# A nanobody against a Campylobacterales baseplate assembly protein

The target, a baseplate assembly protein from Campylobacterales or possibly one domain of it: MKQQLNTQEAISRILITPLLSRVNMPEYGSLLFELIDKPINDEWILDATRYTYEAIEKNEPRVSIKKVSISTGESVSINITYLENGVTQTFNIGFQEVTNAAA

The starting binder, a 117-residue nanobody: QVQLQESGGGLVQPGGSLRLSCAASGSVSNIYIMGWYRQAPGKQRELVAAINIRGRTVYADSVKGRFTISRDNAKNTVYLQMNSLKPEDTAVYYCTAIESSNLDAYWGQGTQVTVSS

In silico complex, binder last:
């Protein structure tokens, strides 16, 4: 039985949940937690965008991802543009939320 | 909008070589990072190699010394020279790019590389 969070809550939960951390859902979550405490360089940016895209695509059937981008200013955030029911929407999540959930 | 087109994949015997190419087209001004991921059946995608606009490179440990990434900034094209190929290198290889202005990520459709005797 699937749990019905609203779409943005569901995306947030997927991204902050470490992959393999749920006993009955081995494919649920993301690898974003592996990026905690790593230097934010070109490899980090590539991995963050890929981990985000793959986690959502595997676990959130209501959306079709159109774009993922990383903001690296004073704080790091992940920006997701997606299509749901023919409507394009944007969601932003700070990487600190991934860090907080892993603590 | 940026589109990525891979080429150069195919079937090769162990110990052989292939050269992958990926050209970016569309509304392309500057591409900060270009690179390659691969995905074998039943495995997660892994970064193979990447190169930024200034020529700095990163490689997966499993391919260091065998693969060389390079780019032609004028053509927005990245190349992956793959030598001493092993069956473990069998995968779909995806070109990836990060655009400079807003760090938008793009992926190609992938090209199959098969290393088999």
């Amino acid at each position: 039985m699937k749990q019905q969070l609203n779409t943005q809550e569901a995306i947030s939960r997927i991204l902050i949940t470490p992959l393999l951390s749920r006993v009955n859902m081995p494919e649920y979550g993301s690898l974003l937690f592996e990026l905690i405490d790593k230097p934010i360089n070109d490899e980090w940016i590539l991995d963050a965008t890929r981990y985000t895209y793959e986690a959502i695509e595997k676990n959130e059937p209501r959306v079709s991802i159109k774009k993922v981008s990383i903001s690296t200013g004073e704080s790091v955030s992940i920006n997701i543009t997606y299509l749901e029911n023919g409507v394009t929407q944007t969601f932003n999540i700070g990487f600190q939320e991934v860090t907080n959930a892993a603590a | 909008q940026v589109q990525l087109q891979e080429s150069g994949g195919g079937l090769v015997q162990p110990g052989g070589s292939l050269r992958l190419s990926c050209a970016a087209s569309g509304s392309v001004s500057n591409i900060y990072i270009m690179g390659w991921y691969r995905q074998a059946p039943g495995k997660q995608r892994e970064l193979v190699a990447a190169i930024n606009i200034r020529g700095r490179t990163v490689y997966a440990d499993s391919v260091k010394g065998r693969f060389t990434i390079s780019r032609d900034n004028a053509k927005n094209t990245v190349y992956l020279q793959m030598n001493s190929l092993k069956p473990e290198d069998t995968a779909v290889y995806y070109c990836t790019a990060i655009e400079s202005s807003n760090l938008d990520a793009y992926w190609g459709q992938g090209t199959q590389v098969t290393v088999s005797s």

The site on the target has a helical part, where acidic D42, E43, D47 and E54 sit among I45, L46, T49, R50 and Y53, and a strand that includes K67, V68, S69 and I70. Nanobody residues are numbered sequentially along the chain, without an antibody numbering scheme.

All structures here are computer models, and the effects on binding are predicted from them rather than measured. Each trial makes one swap in the nanobody and is compared with the baseline, the best design up to that point.

## CDR3 and the target's strand

What does D104E, a longer acid in CDR3, do?

Prediction: the variant ranks worse. The binder's D104 lies against target K67 and forms a salt bridge with it, whereas the glutamate variant has no reliable modelled pose. The charge is unchanged, so the extra length may fit poorly in this version of the loop.

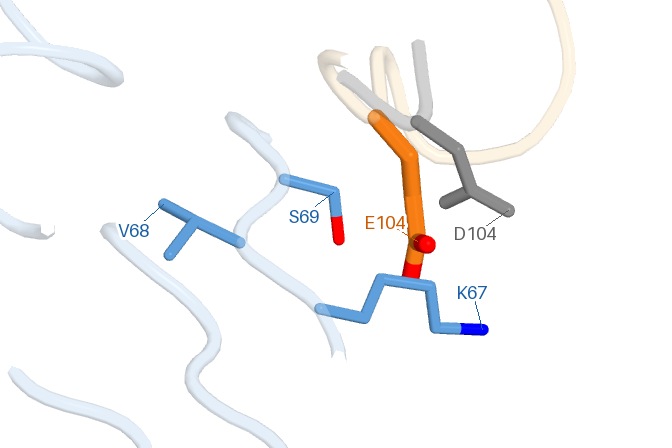
D104E near target K67, V68 and S69, with the old side chain in gray, the new one in orange and target residues in blue. Each close-up shows one of several predicted models, with close polar atoms joined by dashes; the text counts only contacts that most of the models share.

What about S101E, which adds a negative charge to the same loop?

Prediction: the swap is beneficial, and it enters the baseline. Neither serine nor glutamate touches the target consistently. Elsewhere, the binder's D104 now meets target S69 and hydrogen-bonds to it, while the binder's R45 stops packing against target E54. Any benefit is probably indirect, perhaps through the shape of the loop.

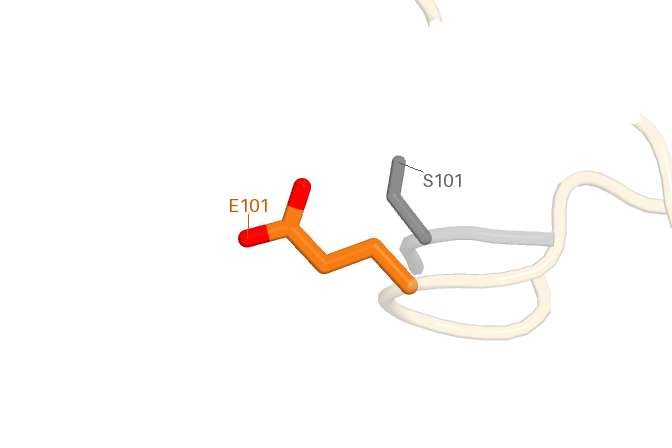
S101E, with no target residue near enough to be drawn.

## Facing the target's D42, E43 and L46

How does N52K fare, placing a positive charge in CDR2 beside an acid?

Prediction: it ranks far worse. The binder's N52 donates a hydrogen bond to target D42, and with lysine the models settle on no clear complex. Opposite charges attract, but lysine may be too long for a spot that a short amide already bridges.

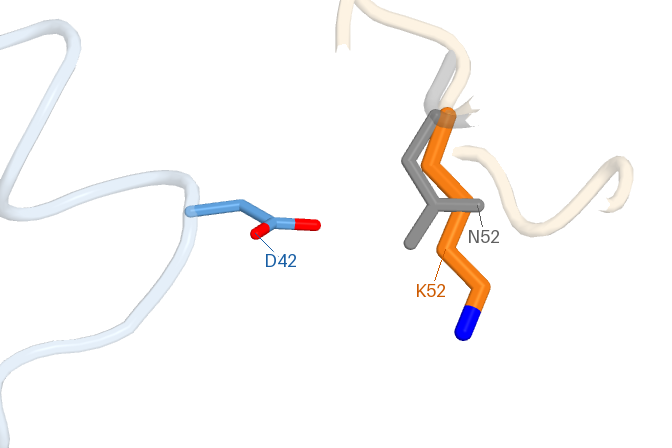
N52K beside target D42.

And T96F, an aromatic ring at the base of CDR3?

Prediction: this is expected to be a much weaker binder. The binder's T96 only grazes target L46, and the phenylalanine variant finds no dependable binding position. A light contact need not mean spare room, and the ring may crowd the interface.

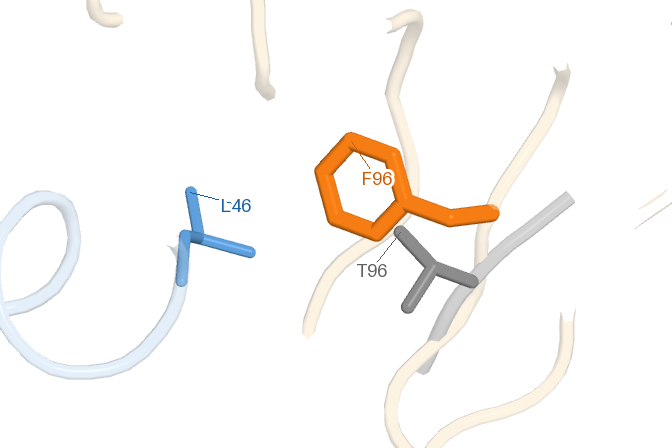
T96F beside target L46.

What happens with V58Y, an aromatic ring in CDR2?

Prediction: the design ranks far better and becomes the baseline. Valine hardly reaches target E43, but tyrosine rests against it, and the binder's nearby R56 gains salt bridges to target D42 and E43. The binder's D104 loses its contacts with target S69, and its Y32 no longer packs against target D42. The ring plausibly fills a gap and helps position R56 by the two acids.

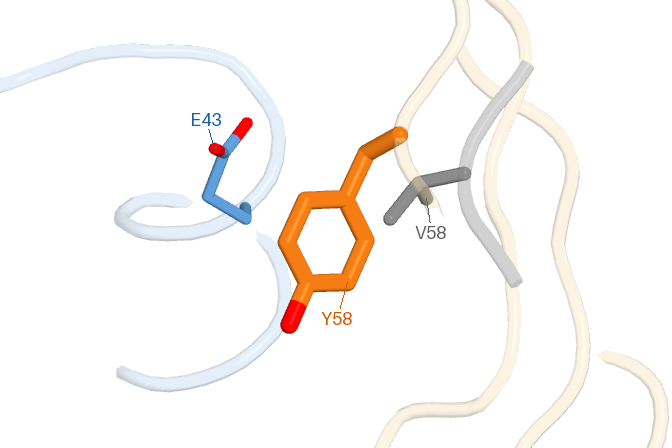
V58Y beside target E43.

What follows from Y58M, exchanging that ring for a flexible chain?

Prediction: the swap is deleterious. Methionine still lies against target E43, and the binder's Y32 regains its packing with target D42. However, the binder's R56 loses its salt bridge to D42, its N52 loses packing with D42, and its T96 draws away from target L46. Reaching E43 seems to be only part of what tyrosine supplies.

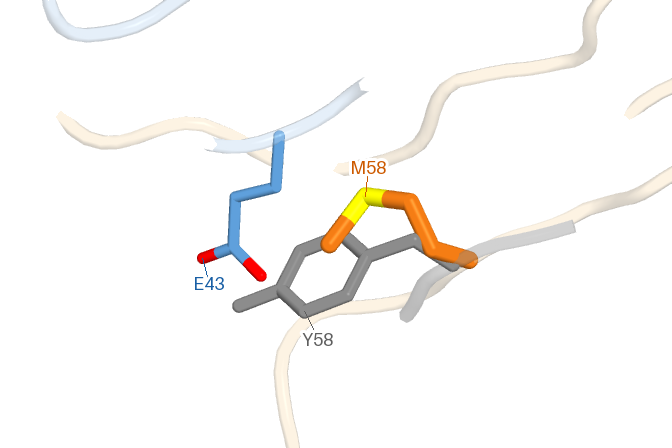
Y58M beside target E43.

Where does A50R, a long cation at the start of CDR2, leave the design?

Prediction: it ranks far below the baseline. The binder's A50 just brushes target L46, and the arginine variant cannot be placed on the target with any certainty. There are acids nearby, but a bulky charged group probably suits the space beside this leucine poorly.

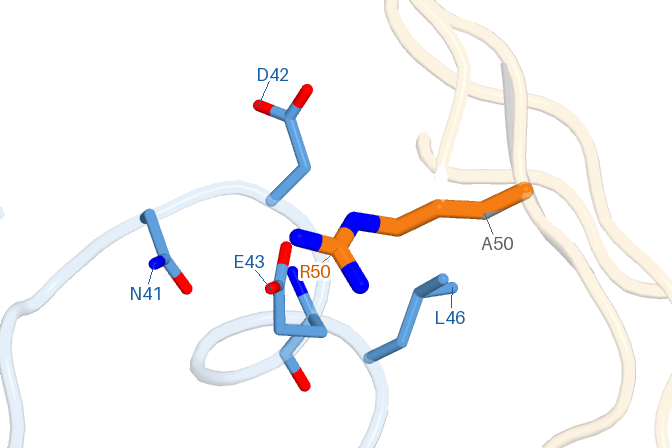
A50R with target N41, D42, E43 and L46.

What is the effect of Y32W, a larger aromatic in CDR1?

Prediction: a much weaker binder is expected. The binder's Y32 hydrogen-bonds to target D42, while tryptophan yields no trustworthy pose. Its ring nitrogen can also donate a hydrogen bond, but from a different place than tyrosine's hydroxyl, so the geometry may be at fault.

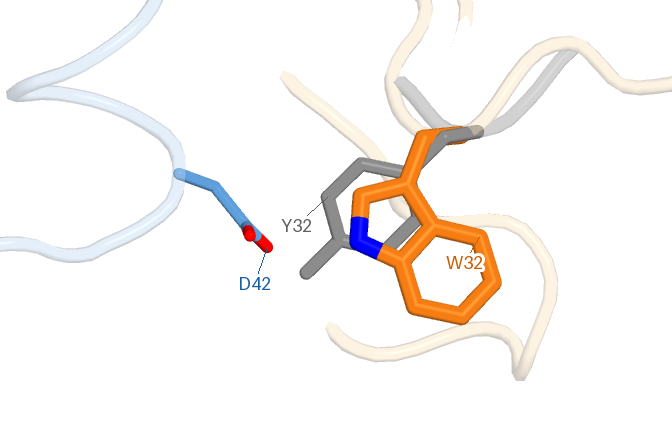
Y32W beside target D42.

## CDR3 at the strand, CDR1 at the helix

How does D104E fare in a baseline that now carries S101E+V58Y?

Prediction: here it ranks better, and it is carried forward. Glutamate keeps aspartate's packing against target K67 but not the salt bridge. Next door, the binder's L103 gains a backbone hydrogen bond with target I70, adding to the one between the binder's A105 and target V68. Closer pairing of CDR3 with the strand may outweigh the lost bridge. The same swap ranked worse in the starting design, so its effect depends on context, though which intervening swap matters is unresolved.

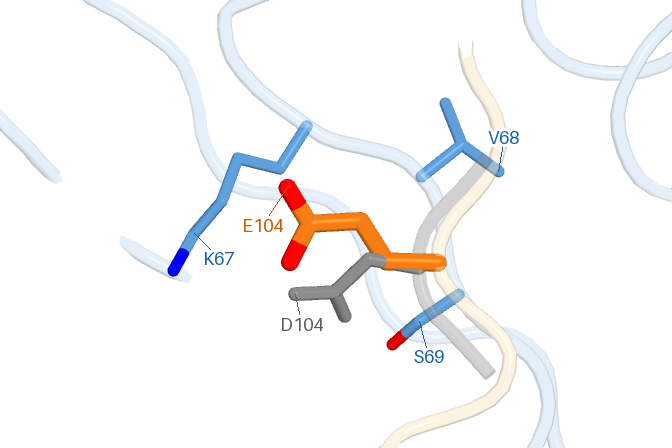
D104E with target K67, V68 and S69.

What does Y32N, a small polar side chain, do in CDR1?

Prediction: the swap is strongly deleterious. In this baseline the binder's Y32 both hydrogen-bonds to target D42 and leans on it. With asparagine, no convincing complex emerges. The amide can donate a hydrogen bond, but probably lacks the reach and surface of the ring.

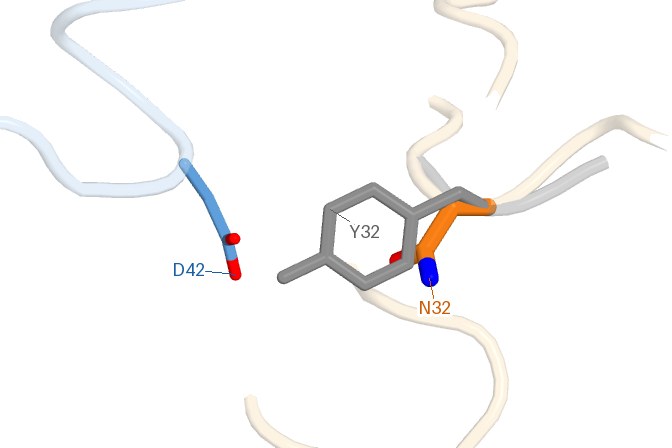
Y32N beside target D42.

And L103T, a shorter and more polar residue in CDR3?

Prediction: it ranks far worse. The binder's L103 packs against target I70 as well as bonding to its backbone, and the threonine variant has no well-defined pose. Threonine offers the same backbone groups, which suggests that leucine's hydrophobic side chain helps hold the pairing together.

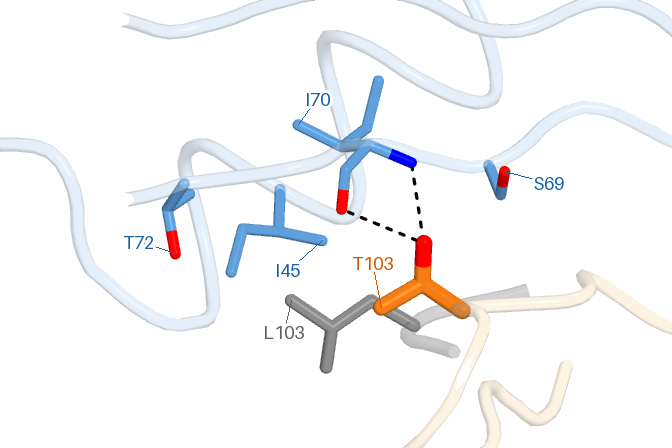
L103T with target I45, S69, I70 and T72.

## CDR1 and CDR2 along the helix

What comes of I33M, exchanging one hydrophobic side chain for another?

Prediction: the variant is expected to bind much more weakly. The binder's I33 nestles against target D42 and L46, whereas methionine leaves the binding position uncertain. Hydrophobicity alone appears insufficient, and isoleucine's compact, branched shape may matter.

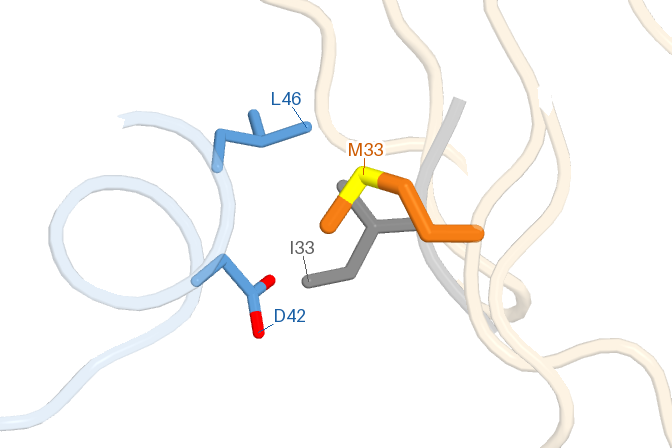
I33M beside target D42 and L46.

How about I33T, which is branched like isoleucine but smaller and polar?

Prediction: the design ranks far worse. Isoleucine's contacts with target D42 and L46 again give way to an unsettled model. Together, the two swaps suggest that this position needs both the shape and the nonpolar bulk of isoleucine.

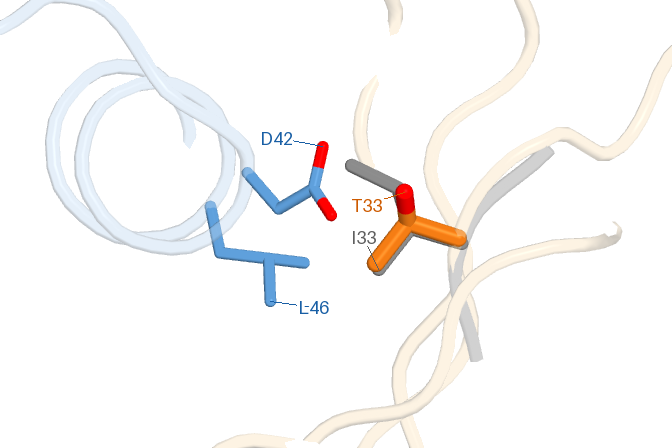
I33T beside target D42 and L46.

What does Y58H, a smaller and more polar ring, do in CDR2?

Prediction: it is strongly deleterious. Tyrosine lies against target E43, but histidine gives no reliable arrangement of the two proteins. Being aromatic is apparently not enough, and tyrosine's size or hydroxyl may be needed.

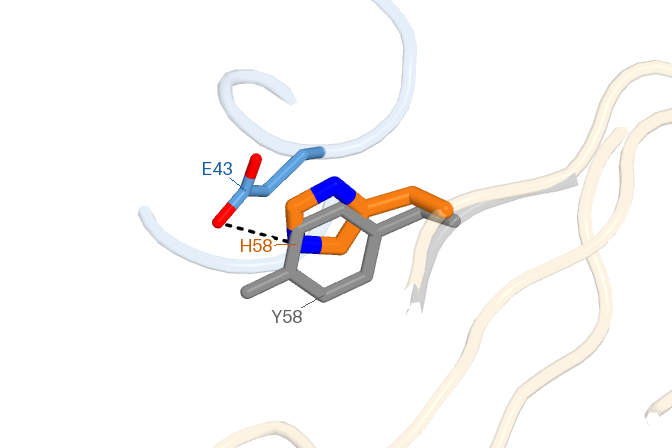
Y58H beside target E43.

What about Y32R, which offers target D42 an opposite charge?

Prediction: a far weaker binder is expected. The binder's Y32 supplies a hydrogen bond and packing at D42, and with arginine the models fail to find a convincing fit. As with tryptophan and asparagine, a side chain able to donate hydrogen bonds does not replace tyrosine, which points to a need for its particular geometry.

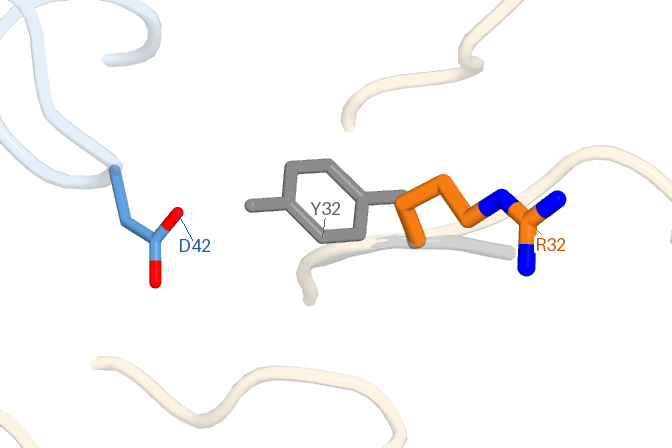
Y32R beside target D42.

And Y58K, which offers target E43 an opposite charge?

Prediction: the variant ranks far worse. Lysine does form a salt bridge with E43 in place of tyrosine's packing. But the binder's framework Y37 loses its packing against target L46 and its hydrogen bonds to the backbone of target L46 and D47. The new bridge may come at the cost of shifting the nanobody on the helix.

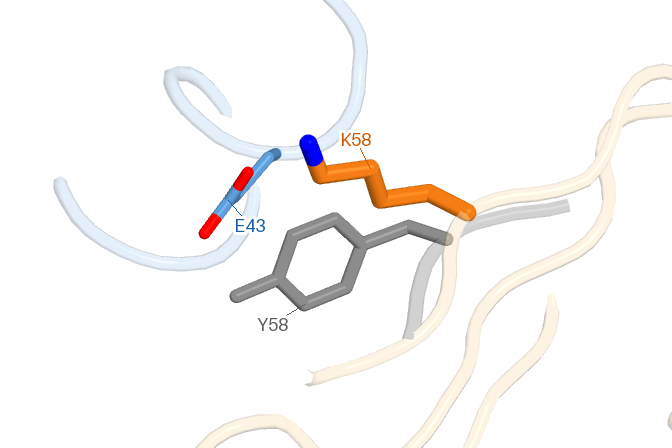
Y58K beside target E43.

## The interface as a whole

The best design carries V58Y+S101E+D104E. It ranks far better than the start, and its interface is modelled with confidence.

Its sequence: QVQLQESGGGLVQPGGSLRLSCAASGSVSNIYIMGWYRQAPGKQRELVAAINIRGRTYYADSVKGRFTISRDNAKNTVYLQMNSLKPEDTAVYYCTAIESENLEAYWGQGTQVTVSS

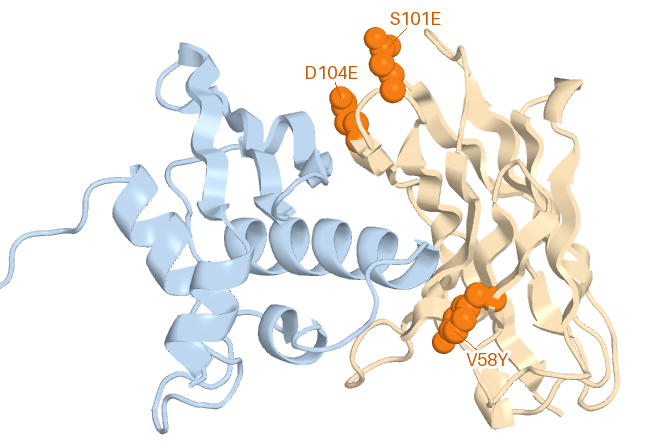
The whole final complex, with the target in pale blue, the binder in pale orange and the side chains that differ from the start as orange spheres.

What does this target want from a binder? At the target's acidic D42 and E43, the predictions favor tyrosines at binder positions 32 and 58 and a short amide at 52, with the binder's R56 supplying the salt bridges. Around target L46, they favor branched, hydrophobic I33 and small residues at binder positions 50 and 96.

Along the target's strand, they favor CDR3 backbone pairing through L103 and A105, with the leucine side chain against target I70. Glutamate is preferred at binder position 101, and at 104 only in the later context.

The binder's Y37, R45, L47, I98 and W107 also carry the modelled interface, covering the target's helical face from E43 to E54, though no trial swaps them.

The predictions disfavor adding positive charge at binder positions 32, 50, 52 or 58 merely because acids are near, putting bulk beside target L46, and replacing Y32, I33, Y58 or L103 with residues that share only part of their chemistry.